# Fitting an antibody to ribosomal protein uL24

How does an antibody grip a surface where lysines and glutamines mingle with a few nonpolar side chains? Polar groups give up water when buried and need partners in return, while nonpolar groups need a close fit. That is the problem posed by uL24, a protein of the bacterial large ribosomal subunit. Every structure and binding change here is a computed prediction, not a measurement.

Target: MALHVKKGDTVQIIAGDHKGQSGKVLHVYPDKNMVVVQGQNLVKKHVRPSRRNPQGGRISIEQPIHISKVLPVSPKSSKGTRVRYSQGPDGSKKRVTVDGAEIGTVKKAK

Starting antibody Fv: VH: QVQLVQSGAEVKKPGASVKVSCKASGYTFTSYKIHWVRQAPGQGLEYMGWIIARNGITNYAQKFQGRVTMTRDTSISTVYMEVRRLRSDDTAVYYCATNRGLIFVWGQGTLVTVSS VL: DIVMTQSPSSLSASVGDRVTITCRASQNLDFLLHWYQHEPGKAPKLLIYAAKYLGGGVTSRFSGSGSGTDFTLTISTLQPEDFATYYCLQYDGLSMTFGGGTKVDIK

Backbone model:
């Protein structure tokens, strides 16, 4: 399944209250078409101290954003840009922005 | 066109606090983060942290955790940055900044002088 | 946290000189490295965004190159107004990180 974003991409938010902002994709939920973008869609949560989080207190947590609201940033335009896939000579898939910048390789499906 | 206008210069004594304002115009204020950066004389640019205008969530650089408080008033499109327990090495020009895409718009700077 | 190392920290040059400043990041930034010119008491001025693109109204004497972790700012023919401090900057959606700055002084 080839989504237009993957973990580690730098994306720009293209719709909604955060339009124009950018950040790194921390996580992708492909079954829900959601992504978590670093520093974006933050809410405060009150978390009690625990073994995993001994500090506790109020922490800021990125909430998921629907994948339709983000686009990978193109190195050519410096803005969120639609992507397509092209096939390499060895059968691998590559992600290319519509303005022609290669932004990575998608793992080959079986 | 986004514009950030800051409050005027201040002179403070050690141990006091200072509160600098940054008023935004020309965009939807609640959509953005407002960042704060300072430069002490003879020093480089030093990042202080940010506040999200819509919900008031803040993130402070570790050096300033516990001494800095950022707030906002969405009705007048203004954020505030307060430094408490001022020391002479807090003398600096303080800037607010916000971004659309990859490019930041900066306020004009506010000189805060801490002297006895 | 990302660490940005600029070289040199200062240099002396004459009008007409070619000046080269480098910035090295502790992590891969891809192309998302920006260069600012700064004079004390003024707001930082964008010169180069996304490694190589000129900011609005910026003279073509300035150019940028690099990607990943190694970036370069070049001033092709130094002018009197270019004696300032130069910073590389990155923003990852969470915080800004600046290089330590490069002060360009008159020789």
């Amino acid at each position: 399944m080839a989504l237009h974003v993957k973990k580690g991409d730098t994306v720009q938010i293209i719709a909604g209250d955060h339009k124009g902002q950018s950040g790194k994709v921390l996580h992708v939920y492909p079954d829900k078409n959601m992504v978590v973008v670093q520093g974006q869609n933050l809410v405060k949560k009150h978390v009690r101290p625990s073994r995993r989080n001994p500090q506790g207190g109020r922490i800021s947590i990125e909430q998921p954003i629907h994948i339709s609201k983000v686009l990978p940033v193109s190195p050519k335009s410096s803005k969120g840009t639609r992507v397509r896939y092209s096939q390499g000579p060895d059968g691998s898939k590559k992600r290319v922005t519509v303005d022609g910048a290669e932004i990575g390789t998608v793992k080959k499906a079986k | 066109q986004v514009q950030l206008v800051q409050s005027g210069a201040e002179v403070k004594k050690p141990g006091a606090s200072v509160k600098v304002s940054c008023k935004a115009s020309g965009y939807t204020f609640t959509s953005y983060k407002i960042h704060w950066v300072r430069q002490a004389p003879g020093q480089g640019l030093e990042y202080m942290g940010w506040i999200i205008a819509r919900n008031g969530i803040t993130n402070y650089a570790q050096k300033f955790q516990g001494r800095v408080t950022m707030t906002r008033d969405t009705s007048i499109s203004t954020v505030y940055m307060e430094v408490r327990r001022l020391r002479s090495d807090d003398t600096a020009v303080y800037y607010c900044a916000t971004n659309r895409g990859l490019i930041f718009v900066w306020g004009q700077g506010t000189l805060v002088t801490v002297s006895s | 946290d990302i660490v940005m190392t600029q070289s040199p920290s200062s240099l002396s040059a004459s009008v007409g000189d070619r000046v080269t400043i480098t910035c090295r990041a502790s992590q891969n930034l891809d192309f998302l490295l920006h260069w600012y010119q700064h004079e004390p008491g003024k707001a930082p001025k964008l010169l180069i965004y996304a490694a190589k693109y000129l900011g609005g109204g910026v003279t073509s004497r300035f150019s940028g190159s690099g990607s990943g972790t190694d970036f370069t700012l070049t001033i092709s023919t130094l002018q009197p107004e270019d004696f300032a401090t130069y910073y590389c900057l990155q923003y990852d959606g969470l915080s800004m990180t600046f290089g330590g700055g490069t002060k360009v002084d008159i020789k």

Numbering is sequential along each chain. Each mutant is made from, and compared with, the incumbent, the best design so far.

## Mutant 1

Problem: What follows from heavy-chain S31T/I52M, in CDR-H1 and CDR-H2?

Solution: The ranking hardly moves, so the start remains the incumbent. Heavy-chain T31 keeps the backbone hydrogen bond to target Q21 but loses serine's bond to target D17. Methionine gives up isoleucine's contact with target L42 and only grazes target H18. New hydrogen bonds elsewhere may offset the losses.

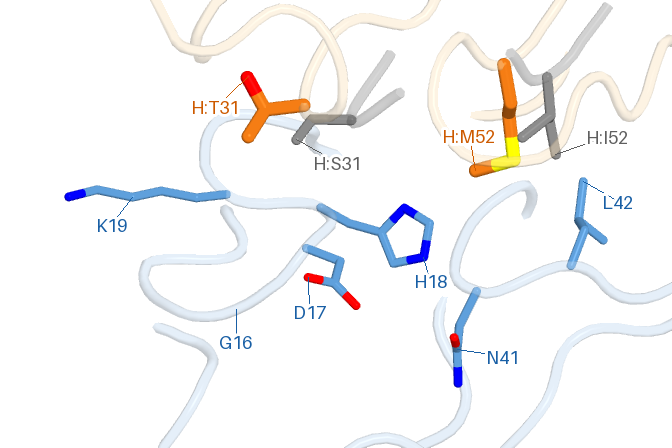
Heavy-chain S31T/I52M near target D17, H18 and L42, with old side chains gray, new ones orange and target residues blue. Throughout, dashed lines are the polar contacts of just the one model drawn; only those that persist from model to model count as bonds in the text.

## Mutant 2

Problem: How does added polarity fare, as heavy-chain I52N with light-chain F31Y in CDR-L1?

Solution: The mutant ranks far lower. The original side chains rest against target L42 and P75, respectively, and polar replacements may suit those nonpolar partners poorly. With no reliable placement for the new complex, neither edit can be singled out.

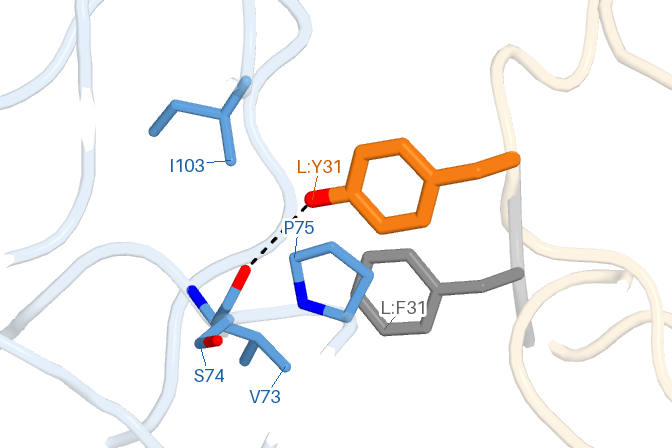
Light-chain F31Y near target V73, P75 and I103.

## Mutant 3

Problem: What about heavy-chain I57V/G101V with light-chain D30N?

Solution: The modelled interface improves, and all three edits carry forward. In CDR-H3, glycine's backbone bond to target G20 gives way to valine nestling against target Q12, V73 and S78. Heavy-chain V57 lets go of target L42, V43 and K44, while light-chain N30 just reaches target I103. Filling space beside the former glycine plausibly drives the gain, though that edit is not isolated.

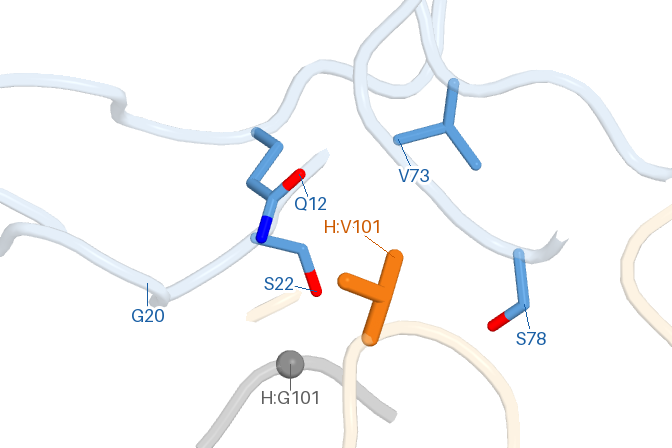
Heavy-chain G101V among target Q12, V73 and S78.

## Mutant 4

Problem: What happens with heavy-chain V101N and, in CDR-L3, light-chain L94D?

Solution: Predicted binding is far worse, and the complex cannot be placed with confidence. The valine meets target Q12, V73 and S78, and the leucine target Q38 and G39. Burying an amide and a carboxylate there may cost more in lost hydration than it repays.

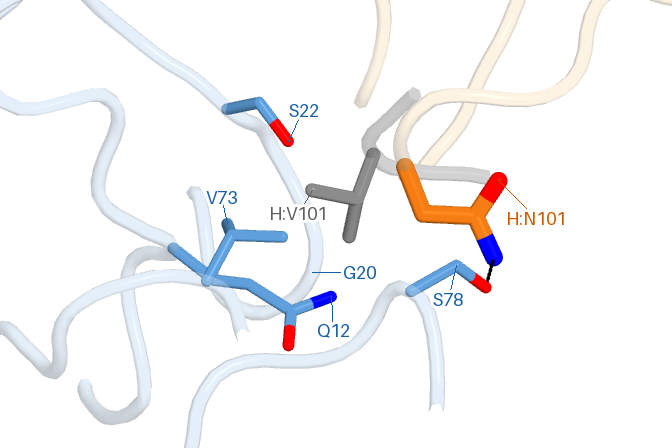
Heavy-chain V101N among target Q12, V73 and S78.

## Mutant 5

Problem: How do three larger residues fare, heavy-chain N59W with light-chain N30H/G93A?

Solution: The calculation disfavors them. Neither tryptophan nor histidine finds a steady partner. Light-chain G93 skims target S22, G23 and Q38 through Q40, whereas alanine brushes target K24 and Q38. Light-chain L32 also loses target T10, so added bulk may shift the fit.

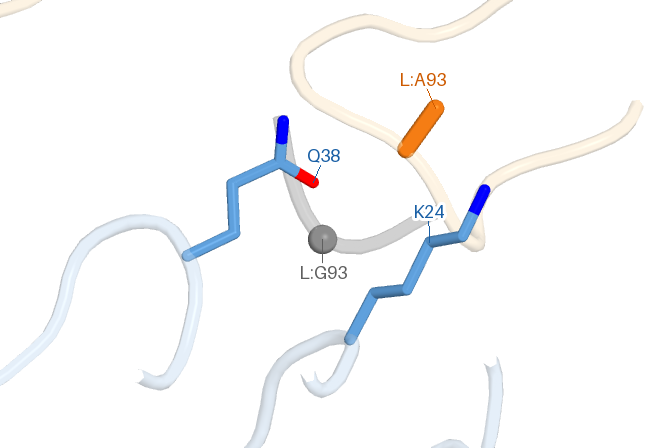
Light-chain G93A near target K24 and Q38, with the old binder overlaid on the new pose.

## Mutant 6

Problem: What does moving a negative charge along CDR-L3 do, through light-chain D92Q/S95E?

Solution: The pair is predicted to strengthen binding and joins the incumbent. Light-chain residue 92 keeps its backbone bond to target K24, but now lies against that lysine instead of target Q38. Glutamine's extra reach may suit lysine's long hydrocarbon stem. Light-chain E95 has no steady contact, though it could attract this basic target from a distance.

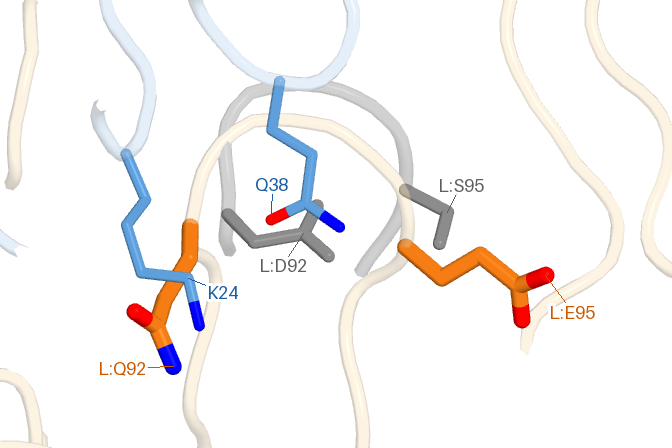
Light-chain D92Q/S95E with target K24 and Q38.

## Mutant 7

Problem: What if light-chain Q92D restores the aspartate, alongside heavy-chain I52A?

Solution: The modelled interface deteriorates. Aspartate keeps the backbone bond but leans on target Q38 again, and alanine loses isoleucine's faint contact with target Q21. This fits a preference for glutamine beside target K24, although alanine may share the blame.

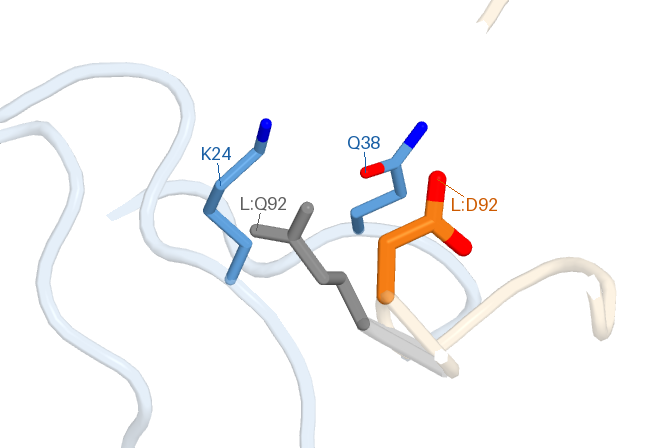
Light-chain Q92D near target K24 and Q38.

## Mutant 8

Problem: Where does heavy-chain V101Q with light-chain L32Y rank?

Solution: Far lower, with no trustworthy bound arrangement. In the incumbent, the valine sits against target Q12, V73 and S78, and the leucine against target T10. Both replacements are larger and more polar, so crowding or unpaired polar groups could be responsible.

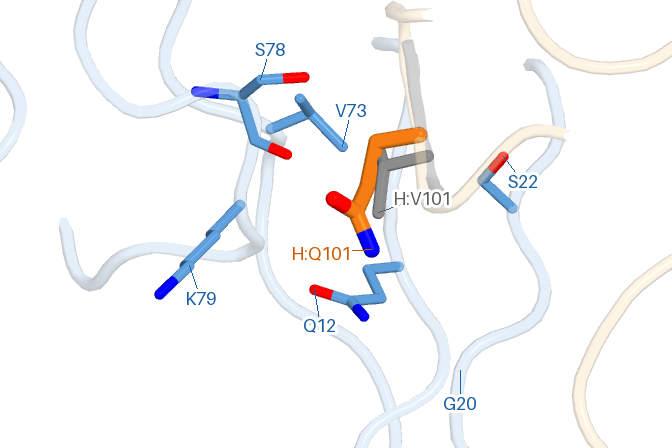
Heavy-chain V101Q near target Q12, V73, S78 and K79.

## Mutant 9

Problem: What comes of heavy-chain S31T/Y32Q, neighbors in CDR-H1?

Solution: This mutant is predicted to bind better and becomes the incumbent. Where serine only brushes target K19 and Q21, threonine hydrogen-bonds to the K19 backbone and, through its own backbone, to Q21. Glutamine lightly touches target K19 through Q21, where tyrosine reaches only Q21. Since S31T brings no net gain in mutant 1, its surroundings may matter.

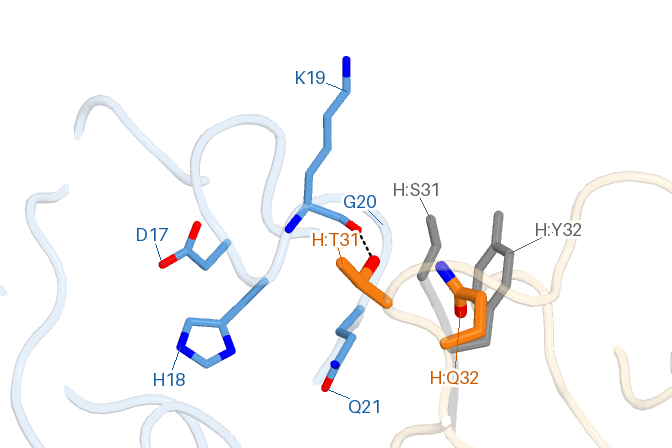
Heavy-chain S31T/Y32Q beside target K19, G20 and Q21.

## Mutant 10

Problem: What does lengthening two side chains do, in heavy-chain V57I/N99Q?

Solution: It is predicted to weaken binding. Isoleucine regains target L42, V43 and K44, and glutamine turns a faint contact with target S22 into a hydrogen bond. However, heavy-chain K33 loses its packing with target Q21, and heavy-chain L102 its bond to target S78. The new contacts may displace more useful ones.

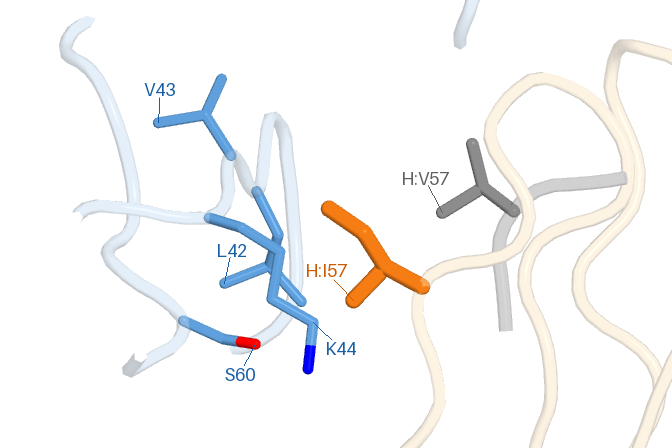
Heavy-chain V57I near target L42, V43 and K44.

## Mutant 11

Problem: How does heavy-chain I52T/R100K compare?

Solution: It ranks about level, and the incumbent stays. Threonine grazes target Q21 as isoleucine does. Lysine keeps the positive charge and turns a slight contact with target S78 into a hydrogen bond, made through its own backbone. Neither original side chain appears essential.

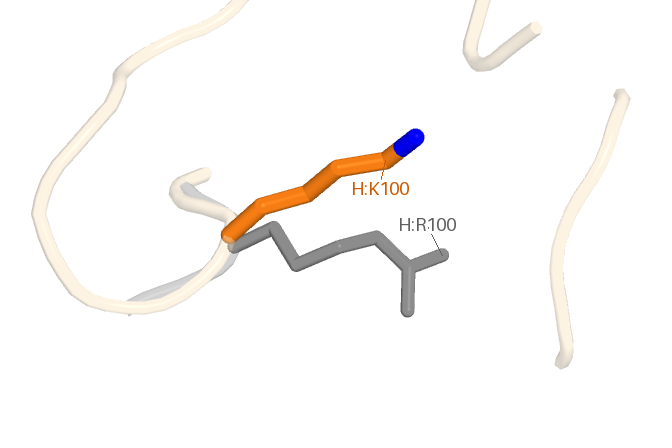
Heavy-chain R100K, with no target residue near enough to draw.

## Mutant 12

Problem: What results from heavy-chain L102H with light-chain A50V in CDR-L2?

Solution: The mutant ranks lower. Histidine keeps the backbone bond to target S78 but loses leucine's packing with target V73 and S78. Valine meets target P75 as alanine does, yet light-chain F31 loses that proline. Poorer cover of this nonpolar patch is a likely cause.

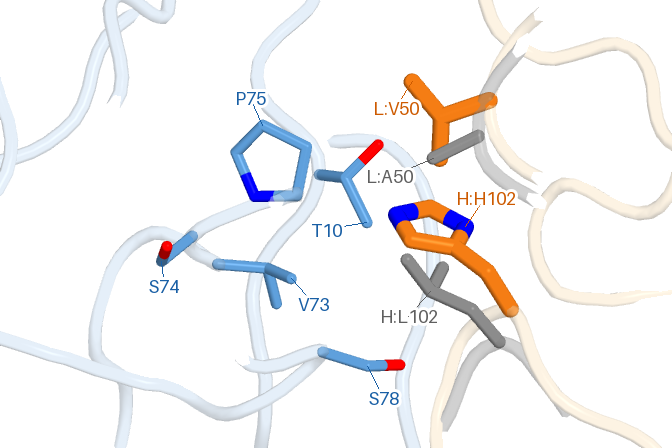
Heavy-chain L102H and light-chain A50V near target V73, P75 and S78.

## Mutant 13

Problem: What is the effect of light-chain L32I/Y53G?

Solution: Predicted binding is essentially unchanged, and neither edit is kept. Isoleucine preserves the contact with target T10, while glycine gives up tyrosine's contacts with target P75 and K76. Light-chain Y49 now meets target S78, perhaps compensating.

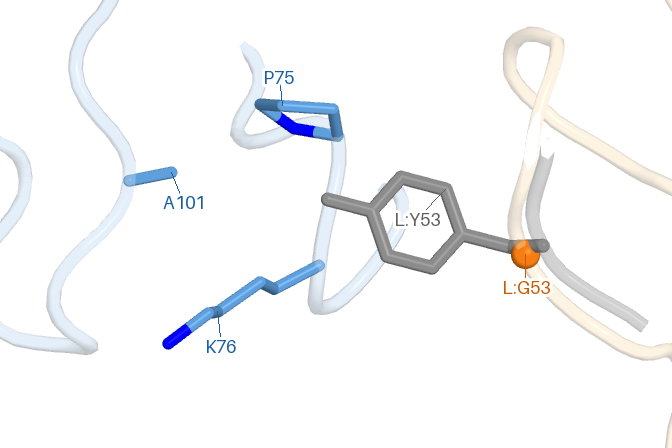
Light-chain Y53G near target P75, K76 and A101.

## Mutant 14

Problem: How do two smaller residues fare, heavy-chain W50V and light-chain L94S?

Solution: They are disfavored by the calculation. Valine loses tryptophan's contact with target L42, and serine still meets target Q38 but offers less surface than leucine. Other CDR-H2 residues take up target L42, apparently without repaying the loss.

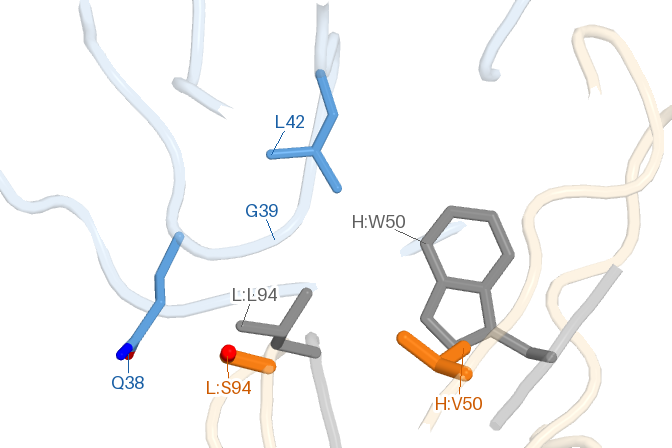
Light-chain L94S and heavy-chain W50V with target Q38, G39 and L42.

## Mutant 15

Problem: What about heavy-chain L102I with light-chain L32H?

Solution: The modelled interface deteriorates sharply. Isoleucine still meets target V73 and S78 but lacks leucine's backbone bond to S78. Histidine keeps the contact with target T10 and even adds a hydrogen bond to it. These contacts do not explain so large a drop.

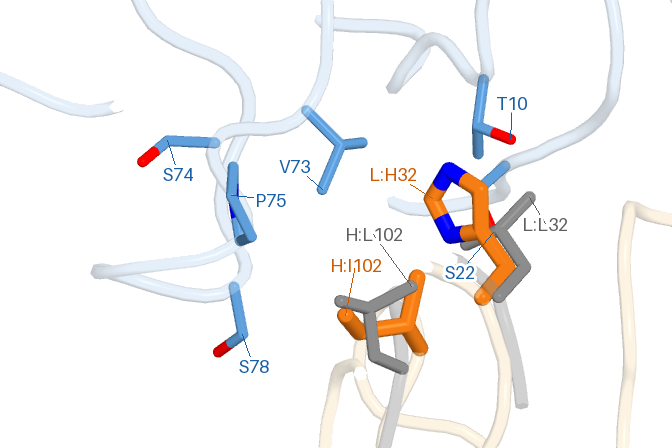
Heavy-chain L102I and light-chain L32H near target T10, V73 and S78.

## Mutant 16

Problem: Where does heavy-chain I52P/N99Y/I103L land?

Solution: It ranks far below the incumbent. Proline and leucine lose faint contacts with target Q21 and S78, respectively, while tyrosine, like asparagine, only skims target S22. Heavy-chain L102 loses its bond to target S78. Proline's rigidity or tyrosine's bulk may distort the loops.

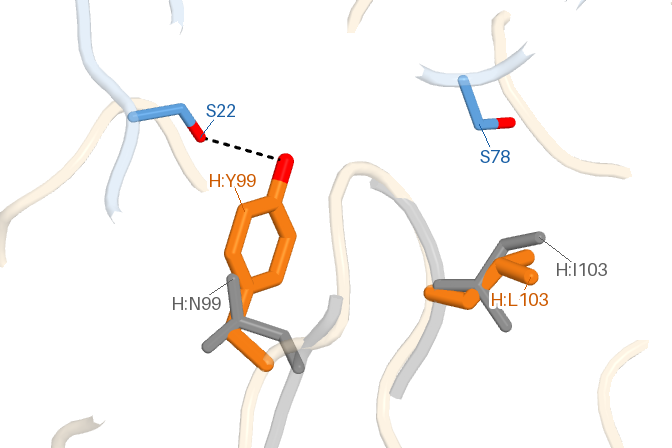
Heavy-chain N99Y/I103L near target S22 and S78.

## Mutant 17

Problem: What does heavy-chain I52M do when paired with light-chain L32V?

Solution: The calculation favors the pair, and both are kept. Flexible methionine settles against target Q21, which isoleucine only grazes, while the shorter valine eases away from target T10. Methionine makes no such contact in mutant 1, so the intervening edits may help position it. Either edit could supply the gain.

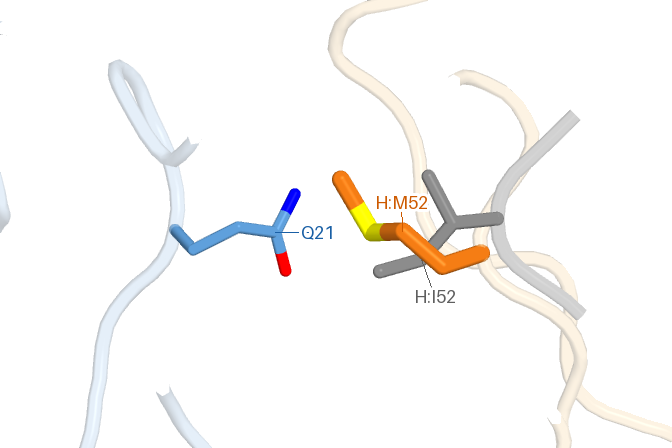
Heavy-chain I52M beside target Q21.

## Mutant 18

Problem: What follows from heavy-chain T31Q with light-chain A50V?

Solution: The mutant is predicted to bind worse. Glutamine keeps the backbone bond to target Q21, and valine the contact with target P75. But light-chain Y49 loses its bond to target K76, and light-chain F31 loses target P75, as in mutant 12. The repetition suggests that valine crowds the fit around the proline.

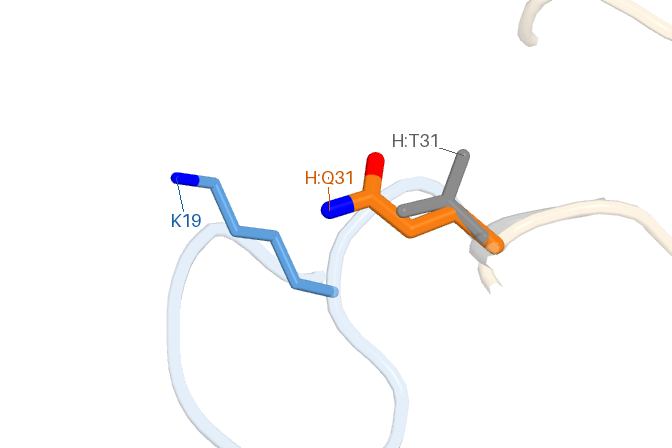
Heavy-chain T31Q near target K19.

## What the target asks of a binder

Mutant 17 is the best design and ranks far above the start. It carries heavy-chain S31T/Y32Q/I52M/I57V/G101V and light-chain D30N/L32V/D92Q/S95E.

Final design: VH: QVQLVQSGAEVKKPGASVKVSCKASGYTFTTQKIHWVRQAPGQGLEYMGWIMARNGVTNYAQKFQGRVTMTRDTSISTVYMEVRRLRSDDTAVYYCATNRVLIFVWGQGTLVTVSS VL: DIVMTQSPSSLSASVGDRVTITCRASQNLNFVLHWYQHEPGKAPKLLIYAAKYLGGGVTSRFSGSGSGTDFTLTISTLQPEDFATYYCLQYQGLEMTFGGGTKVDIK

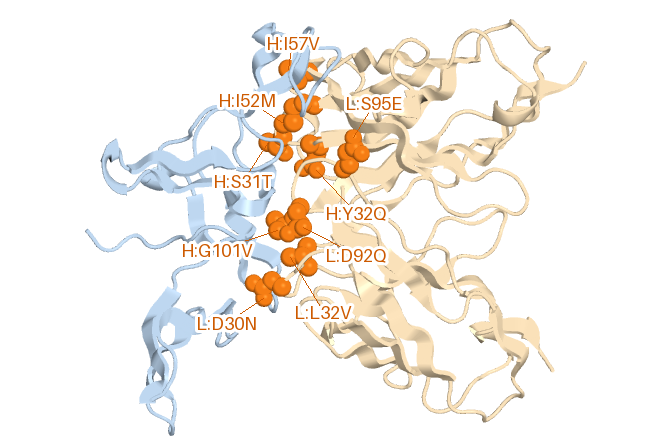
The whole final complex, with the target pale blue, the binder pale orange and side chains that differ from the start as orange spheres.

Because the edits come in groups, preferences at single positions are inferences. The predictions favor nonpolar cover around target V73, P75 and S78, supplied by heavy-chain V101 and L102, light-chain F31 and a small light-chain A50. They also favor keeping bulky heavy-chain W50 at target L42 and light-chain L94 at target Q38.

On the polar stretches, they favor backbone hydrogen bonds backed by close packing: light-chain Q92 along target K24, and heavy-chain T31 and M52 at target Q21. Near target T10, light-chain position 32 is best kept aliphatic and modest in size.

The calculation disfavors mutants that put polar side chains at heavy-chain 101 or 102 or light-chain 94, rings at light-chain 32, or extra bulk at light-chain 50 or heavy-chain 99. It favors preserving the nonpolar fit over adding hydrogen bonds at that fit's expense.